# Nanobody swaps against a Bacillota HTH domain-containing protein

The target is a helix-turn-helix (HTH) domain-containing protein from Bacillota, and the sequence used may be just one of its domains. The binder is a 126-residue nanobody.

Target sequence: MISLTKRQMDILKQLLGQADYINVKQLAELYEVSERTIRYDLDFIESFLKEYDVTLIRKPGKGIYVRVK

Starting nanobody: QVQLQESGGGLVMTGGSLRLSCAVSGRTAGILAMAWFRQAPGKEREFVSGMSFLDGTTYSADSVKDRFTISRDKTKNTVYLQMNSLKPEDTAVYYCAAKRLGFVDSPESFNSADYWGQGTQVTVSS

The predicted pose of the binder on its target:
């Protein structure tokens, strides 16, 4: 069972609530952490989402979003 | 695709209890929330109780919040509605609903559920 931190869950909820891509830089600014920290958060979120067969997509130059595959 | 199968309905006396079950089968990928709705004869379908699978948060209509509890058995792919202290006003067909992707933050979030069951009758007699 994978548990997410509060920040990680908040990021996931934001991804689920957005129609468009979310930028890593914007997340780092919002949560006042480094982009590297956000990328680590996304790794845990990605692992969590596998349980639900949801894929985290990372598009260079655009950002991130989720989809069912 | 996805099939929702309700069970556990029936006839019960005022003050009694029932537990409804909703079994989810098929391609369940991306289902992140489920809810119960009900519809009494001559009335609009109304939200009863729902759950986000992401954080376990539950939502309930004011009319049932002290009496009905939604829960989940992840290992059986099943959601339950425990109904206590039943009243004649609770008489209705109860529907299970499931929502793929998307953030749920209110009972209204469930109105756009992607999958619906066929319903199970609950009748509460005096």
């Amino acid at each position: 069972m994978i548990s997410l931190t509060k920040r990680q869950m908040d990021i996931l909820k934001q991804l689920l609530g957005q129609a468009d891509y979310i930028n890593v830089k914007q997340l780092a600014e919002l949560y006042e952490v480094s982009e590297r920290t956000i990328r680590y958060d996304l790794d845990f979120i990605e692992s969590f989402l596998k349980e639900y067969d949801v894929t985290l997509i990372r598009k260079p130059g655009k950002g991130i979003y989720v989809r069912v595959k | 695709q996805v099939q929702l199968q309700e069970s556990g309905g029936g006839l019960v006396m005022t003050g009694g209890s029932l537990r409804l079950s909703c079994a989810v089968s098929g391609r369940t990928a991306g289902i992140l929330a489920m809810a119960w709705f009900r519809q009494a004869p001559g009335k609009e379908r109304e939200f009863v109780s729902g759950m986000s699978f992401l954080d376990g948060t539950t939502y309930s209509a004011d009319s049932v919040k002290d009496r009905f509890t939604i829960s989940r058995d992840k290992t059986k792919n099943t959601v339950y509605l425990q109904m206590n202290s039943l009243k004649p006003e609770d008489t209705a067909v109860y529907y299970c609903a499931a929502k793929r992707l998307g953030f749920v933050d209110s009972p209204e979030s469930f109105n756009s559920a992607d999958y619906w069951g066929q319903g199970t009758q609950v009748t509460v007699s005096s």

Numbering runs sequentially along each chain, without an antibody scheme. The site is largely hydrophobic. Target helices supply Met9, Leu12, Lys13, Leu16, Phe48 and Tyr52, strands supply Val54, Arg67 and Val68, and Asp53 lies in a loop.

All structures and binding outcomes here are computed, not measured. Each mutant is built on and compared with the template, the best design so far.

## Leu32Ser/Phe103Pro

Compared with the starting template, Leu32Ser/Phe103Pro gives looser predicted binding. Leu32 in CDR1 rests against target Leu16 and Tyr52, and Phe103 in CDR3 against target Lys13 and Leu16. The mutant cannot be placed reliably, perhaps because both swaps remove nonpolar surface around Leu16. The template stays.

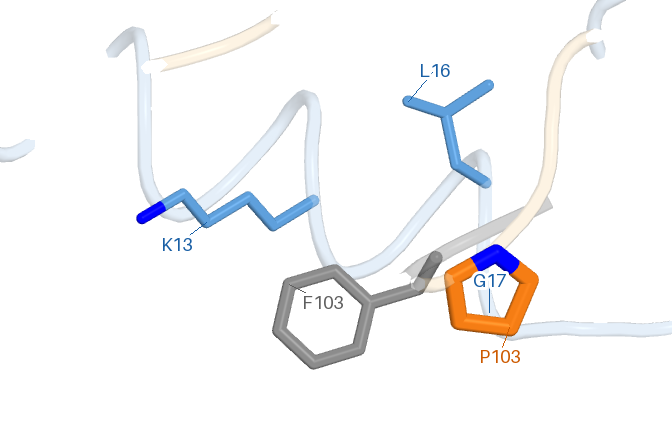
Phe103Pro overlaid on the template pose near target Lys13, Leu16 and Gly17, with the old side chain gray, the new one orange and target residues blue. These views use one predicted model apiece and draw its polar contacts as dashes; the text follows the consensus of the predictions, so the two can differ.

## Ala29Ser/Gly102Phe

With Ala29Ser/Gly102Phe, the modelled hold on the target is about the same. Ser29 in CDR1 keeps alanine's contact with target Asp53 and adds a hydrogen bond to it. Phe102 in CDR3 only grazes target Leu16, as glycine does, while binder Leu54 picks up target Tyr52. The added contacts bring no clear gain, so neither swap is kept.

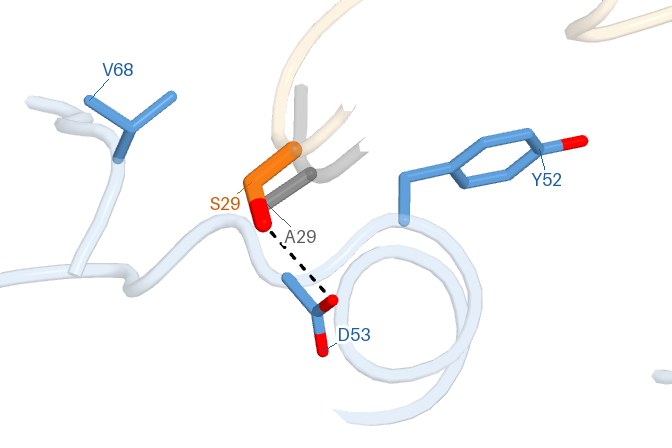
Ala29Ser beside target Tyr52, Asp53 and Val68.

## Gly30Leu/Leu32Lys

Gly30Leu/Leu32Lys is predicted to hurt binding. In the template, CDR1 Gly30 makes a backbone-to-backbone hydrogen bond with target Tyr52, and Leu32 touches Leu16 and Tyr52. No dependable pose emerges for the mutant. Leucine may crowd the close backbone approach, or lysine's charge may suit the nonpolar patch poorly. Both are dropped.

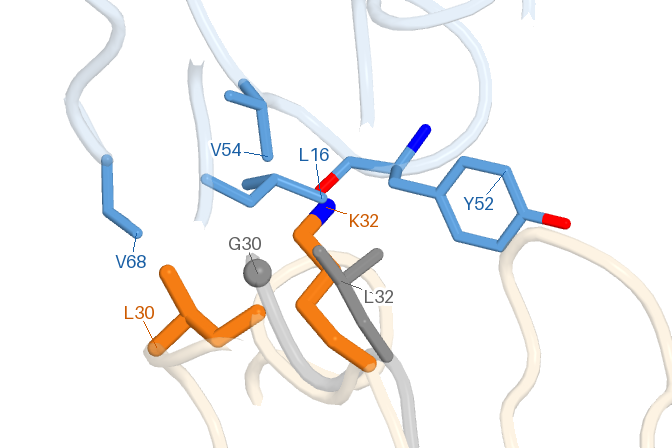
Gly30Leu/Leu32Lys overlaid on the template pose near target Leu16, Tyr52, Val54 and Val68.

## Arg100Ile/Gly102Thr

Relative to the template, Arg100Ile/Gly102Thr strengthens the computed association. Arg100 in CDR3 lies against target Val68, which Ile100 merely brushes, and position 102 remains at the fringe of target Leu16. Binder Asp55 also loses its salt bridge to target Lys13. These contacts do not explain the gain, though the two β-branched residues might steady the loop. This mutant becomes the template.

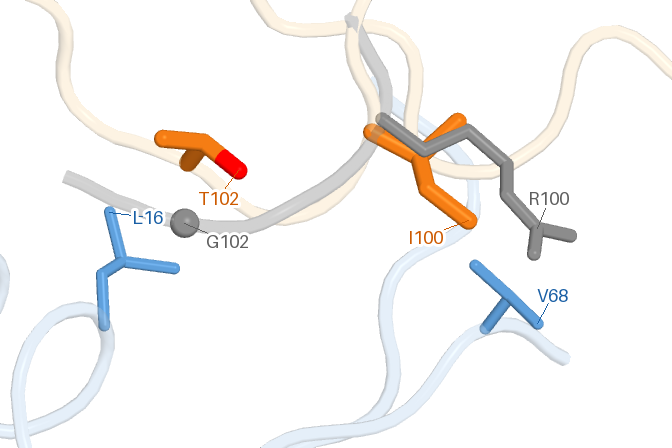
Arg100Ile/Gly102Thr beside target Leu16 and Val68.

## Leu32Val/Ser109Gln

Leu32Val/Ser109Gln is predicted to be strongly beneficial for binding. Val32 keeps leucine's contact with target Tyr52 but gives up Leu16, and CDR3 position 109 has no lasting target contact before or after. Elsewhere, binder Phe103 gains contacts with target Met9 and Leu16, and binder Leu54 with Tyr52. The shorter valine may let neighboring loops settle closer, although its effect is not separated from Gln109's. Both swaps enter the template.

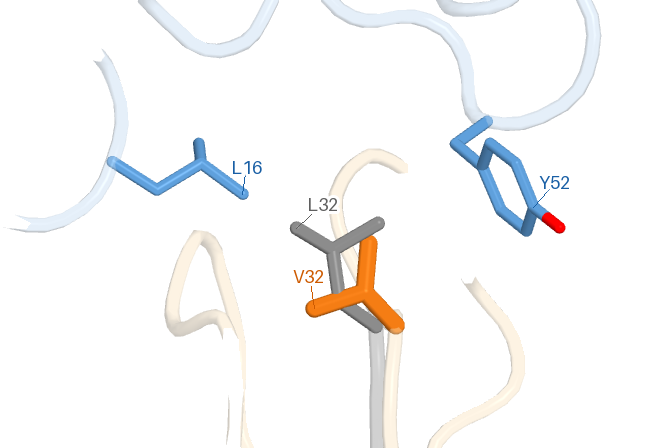
Leu32Val beside target Leu16 and Tyr52.

## Ile31Leu/Leu101Gly

Ile31Leu/Leu101Gly produces much looser modelled binding than the template. Ile31 in CDR1 only skims target Tyr52, whereas Leu101 in CDR3 nestles among target Leu16, Val54, Arg67 and Val68. The mutant has no trustworthy placement. Removing that well-surrounded side chain is the likelier cause, but the swaps are not tested apart. Neither is kept.

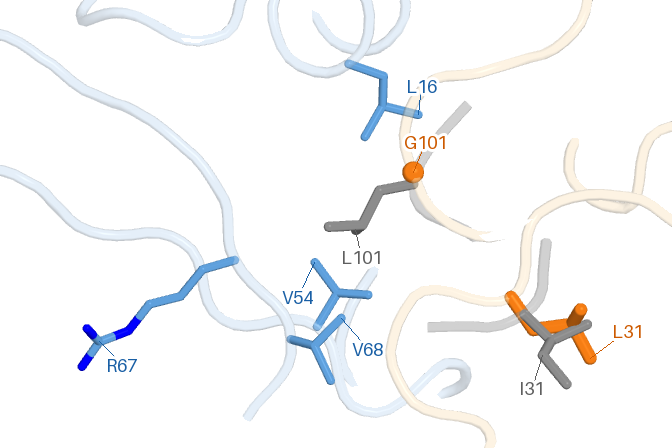
Leu101Gly/Ile31Leu overlaid on the template pose near target Leu16, Val54, Arg67 and Val68.

## Ser52Asn

With Ser52Asn, the predicted hold on the target is tighter. Neither serine nor asparagine at this CDR2 position touches the target consistently, so contacts offer no explanation. The amide might support the loop that presents binder Phe53 and Leu54. Asn52 joins the template.

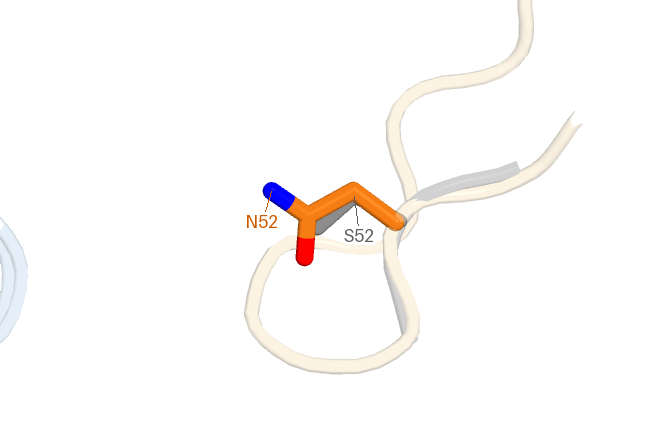
Ser52Asn, with no target residue close enough to be drawn.

## Asp105Gln

Asp105Gln greatly hurts predicted binding. In the current template, CDR3 Asp105 lies against target Lys13 and forms a salt bridge with it. Glutamine can hydrogen-bond but has no negative charge, and the mutant's pose is uncertain. This single swap suggests that the charge pair helps position CDR3. Asp105 stays.

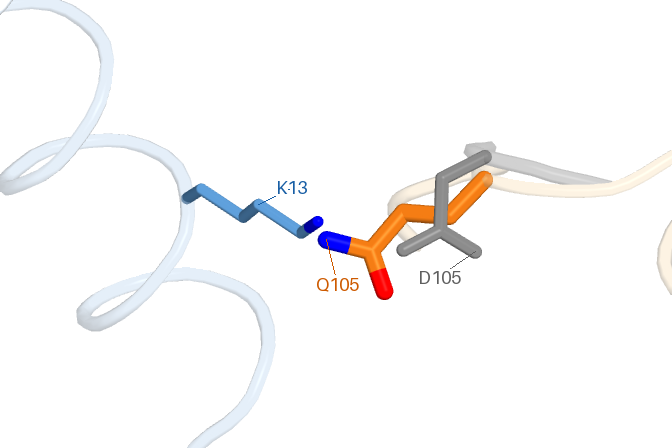
Asp105Gln overlaid on the template pose near target Lys13.

## Phe103Leu

Relative to the template, Phe103Leu sharply weakens the modelled association. Phe103 spans target Met9, Lys13 and Leu16, while leucine keeps the latter two and trades Met9 for Gly17. Binder Val32 loses target Tyr52, binder Leu54 loses target Leu12, and the Lys13 salt bridge passes from binder Asp105 to Asp55.

The broad aromatic ring seems to seat the whole interface in a way that a smaller hydrophobic group cannot. Phe103 stays.

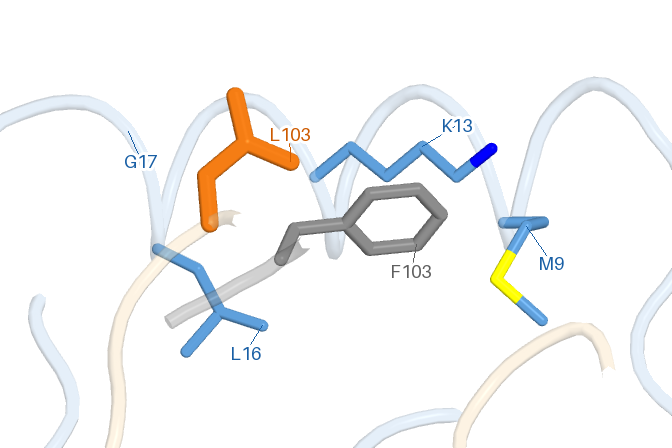
Phe103Leu beside target Met9, Lys13, Leu16 and Gly17.

## Phe53Leu/Asp105Thr

Phe53Leu/Asp105Thr is expected to be highly detrimental to binding. Phe53 in CDR2 leans on target Tyr52 and hydrogen-bonds to it through its backbone, while Asp105 pairs with target Lys13. The mutant yields no credible pose. Losing the charge could suffice, as with glutamine, so the value of the Phe53 ring remains open. The template is unchanged.

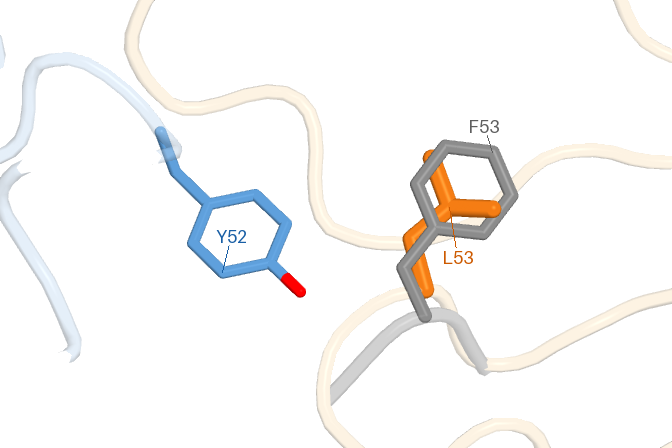
Phe53Leu overlaid on the template pose near target Tyr52.

## Leu101Phe/Phe103Val

Leu101Phe/Phe103Val gives far looser predicted binding than the template, with no reliable placement. Phenylalanine may be too bulky for Leu101's niche among target Leu16, Val54, Arg67 and Val68. Valine is probably too short to cover Phe103's stretch from target Met9 to Leu16. Both are discarded.

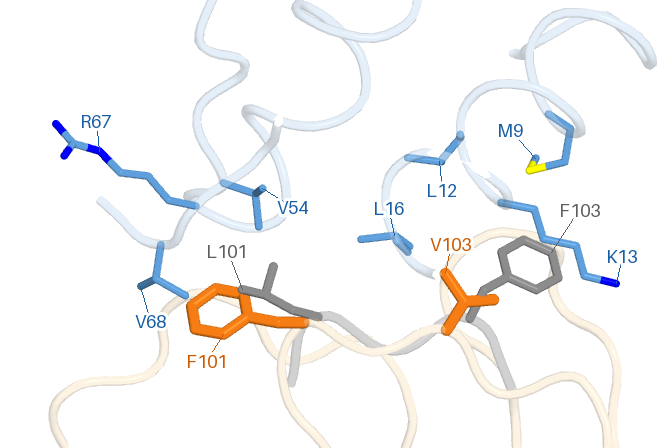
Leu101Phe/Phe103Val overlaid on the template pose near target Met9, Leu12, Lys13, Leu16, Val54, Arg67 and Val68.

## Phe103Leu/Asp105Tyr

With Phe103Leu/Asp105Tyr, the computed hold is much looser and the pose is unresolved. The mutant lacks both the ring that reaches target Met9 and the carboxylate that pairs with target Lys13. Phe103Leu is already costly alone, and tyrosine nearby does not rescue it. The template stands.

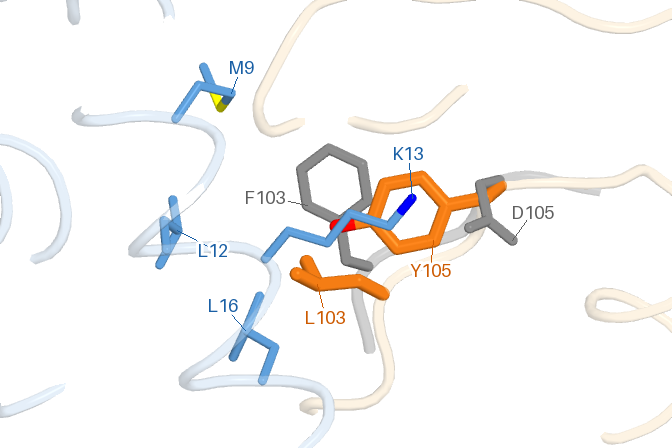
Phe103Leu/Asp105Tyr overlaid on the template pose near target Met9, Leu12, Lys13 and Leu16.

## Asp55Glu/Leu101Phe

Asp55Glu/Leu101Phe is predicted to hurt binding badly. Asp55 in CDR2 only grazes target Met9, and glutamate preserves its charge. Leu101 sits closely against target Leu16 and the strand residues. The mutant again lacks a firm pose, which fits crowding by Phe101, although that swap is never isolated. Neither is carried forward.

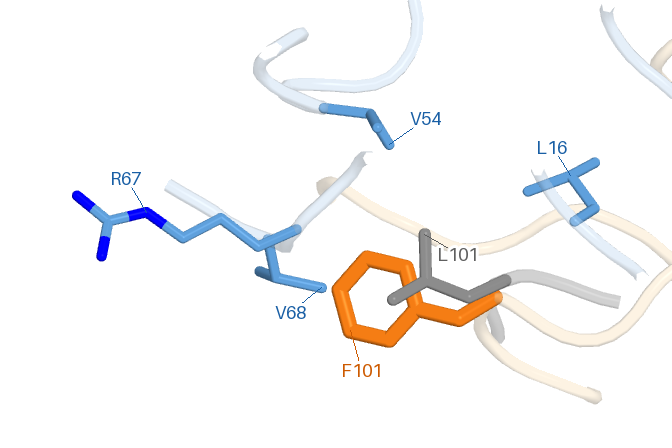
Leu101Phe overlaid on the template pose near target Leu16, Val54, Arg67 and Val68.

## Ala29Arg/Asp105Trp

Relative to the template, Ala29Arg/Asp105Trp greatly weakens the predicted association. Ala29 touches target Asp53, which arginine could in principle pair with, but there is no dependable pose to show this. Tryptophan cannot reproduce Asp105's salt bridge to target Lys13, a plausible cause of the loss. The template stays.

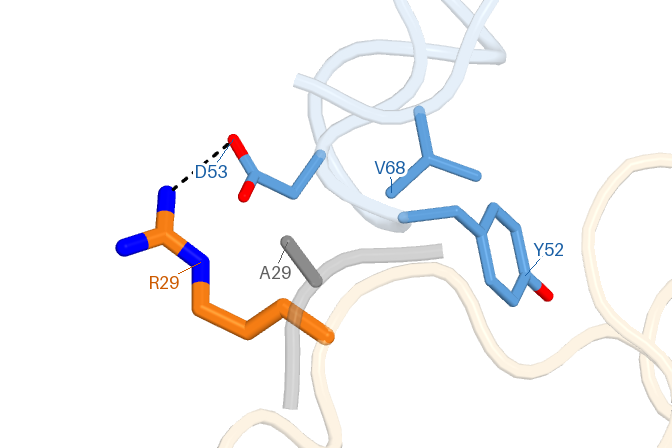
Ala29Arg beside target Tyr52, Asp53 and Val68.

## Ala29Ser/Phe103Leu

Ala29Ser/Phe103Leu is expected to be very detrimental to binding. Ser29 again adds a hydrogen bond to target Asp53, and Leu103 again trades target Met9 for Gly17. Binder Val32 and Phe53 stop resting against target Tyr52, binder Leu101 gains target Val66, and Asp55 replaces Asp105 as the partner of Lys13. The pattern resembles Phe103Leu alone, and the new hydrogen bond does not make up for it. Both swaps are dropped.

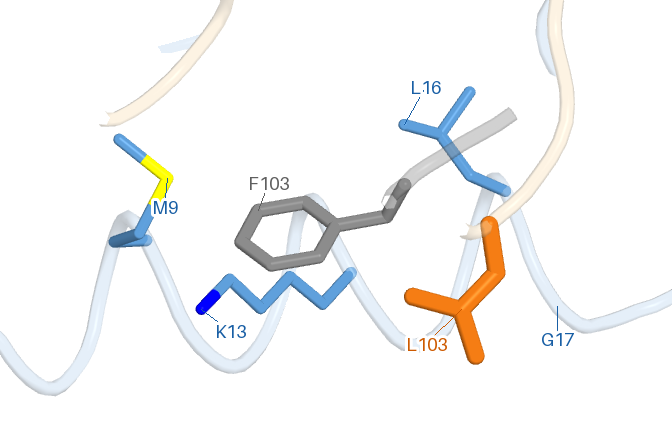
Phe103Leu beside target Met9, Lys13, Leu16 and Gly17.

## Val32Thr/Phe103Pro

Val32Thr/Phe103Pro produces much looser modelled binding than the template and cannot be positioned with confidence. Threonine resembles valine in shape but brings a hydroxyl to the contact with target Tyr52. Proline removes the ring lying across target Met9, Lys13 and Leu16 and constrains the backbone. Losing that ring could account for the result alone. Neither swap is kept.

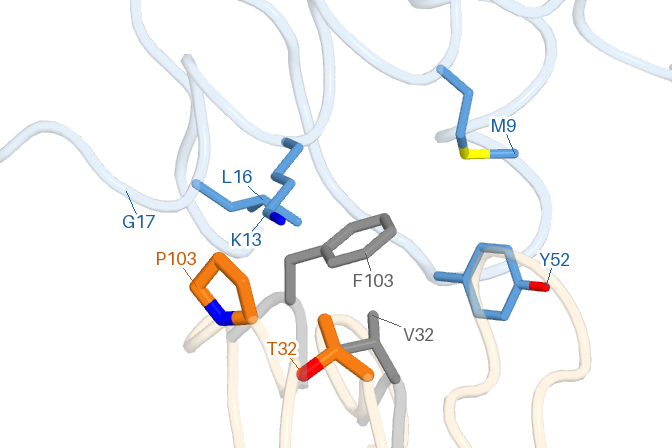
Phe103Pro/Val32Thr overlaid on the template pose near target Met9, Lys13, Leu16, Gly17 and Tyr52.

## Ala29Val/Leu54Tyr

With Ala29Val/Leu54Tyr, the predicted hold is far looser, and no convincing pose emerges. Valine adds bulk where Ala29 meets target Asp53. Leu54 in CDR2 fits among target Leu12, Phe48 and Tyr52, a nonpolar recess that may not accept tyrosine's size or hydroxyl. Either swap could contribute, and the template stays.

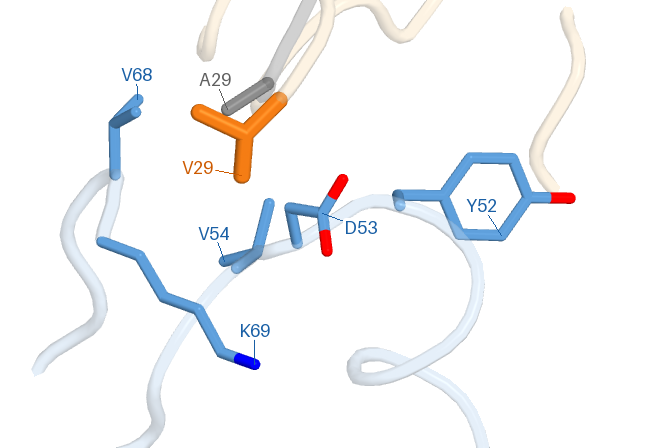
Ala29Val overlaid on the template pose near target Tyr52, Asp53, Val54, Val68 and Lys69.

## Leu54Ile/Asp105Thr

Leu54Ile/Asp105Thr severely hurts computed binding and leaves the pose uncertain. Isoleucine branches nearer the backbone than leucine, which might disturb the fit against target Leu12, Phe48 and Tyr52. Threonine also removes the charge facing target Lys13, so isoleucine cannot be judged separately. Both are discarded.

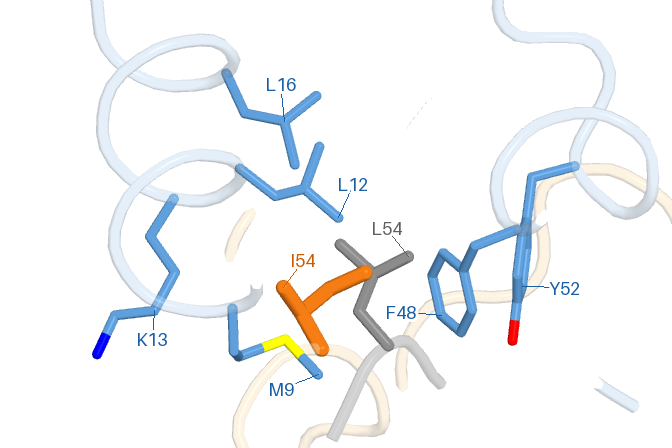
Leu54Ile beside target Met9, Leu12, Lys13, Leu16, Phe48 and Tyr52.

## The final design

The best design carries Leu32Val/Ser52Asn/Arg100Ile/Gly102Thr/Ser109Gln. Its predicted binding is far better than the starting nanobody's, and its modelled interface is moderately confident.

Final nanobody: QVQLQESGGGLVMTGGSLRLSCAVSGRTAGIVAMAWFRQAPGKEREFVSGMNFLDGTTYSADSVKDRFTISRDKTKNTVYLQMNSLKPEDTAVYYCAAKILTFVDSPEQFNSADYWGQGTQVTVSS

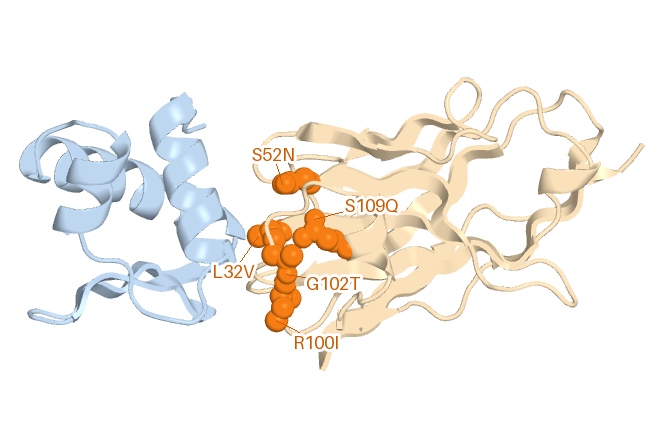
The whole final complex, with the target pale blue, the binder pale orange and side chains that differ from the start as orange spheres.

## What this target wants

The predictions favor a close-fitting hydrophobic interface supported by a charge pair. The clearest preferences, each backed by a single swap, are aromatic Phe103 across target Met9, Lys13 and Leu16, and acidic Asp105 facing Lys13. Paired swaps also point to medium-sized aliphatic side chains at binder 101, between target Leu16 and the strands, and at binder 54, against Leu12, Phe48 and Tyr52.

Around target Tyr52, the favored design uses Gly30 for a close backbone approach, compact nonpolar Val32, and Phe53. The modelled gains come from swaps at the edge of the interface or outside it, including Asn52 and the Ile100/Thr102 and Val32/Gln109 pairs.

The predictions argue against shrinking Phe103 or neutralizing Asp105. With less certainty, they also disfavor removing or enlarging the side chain at 101, reshaping Leu54, adding bulk at 30, or making position 32 polar.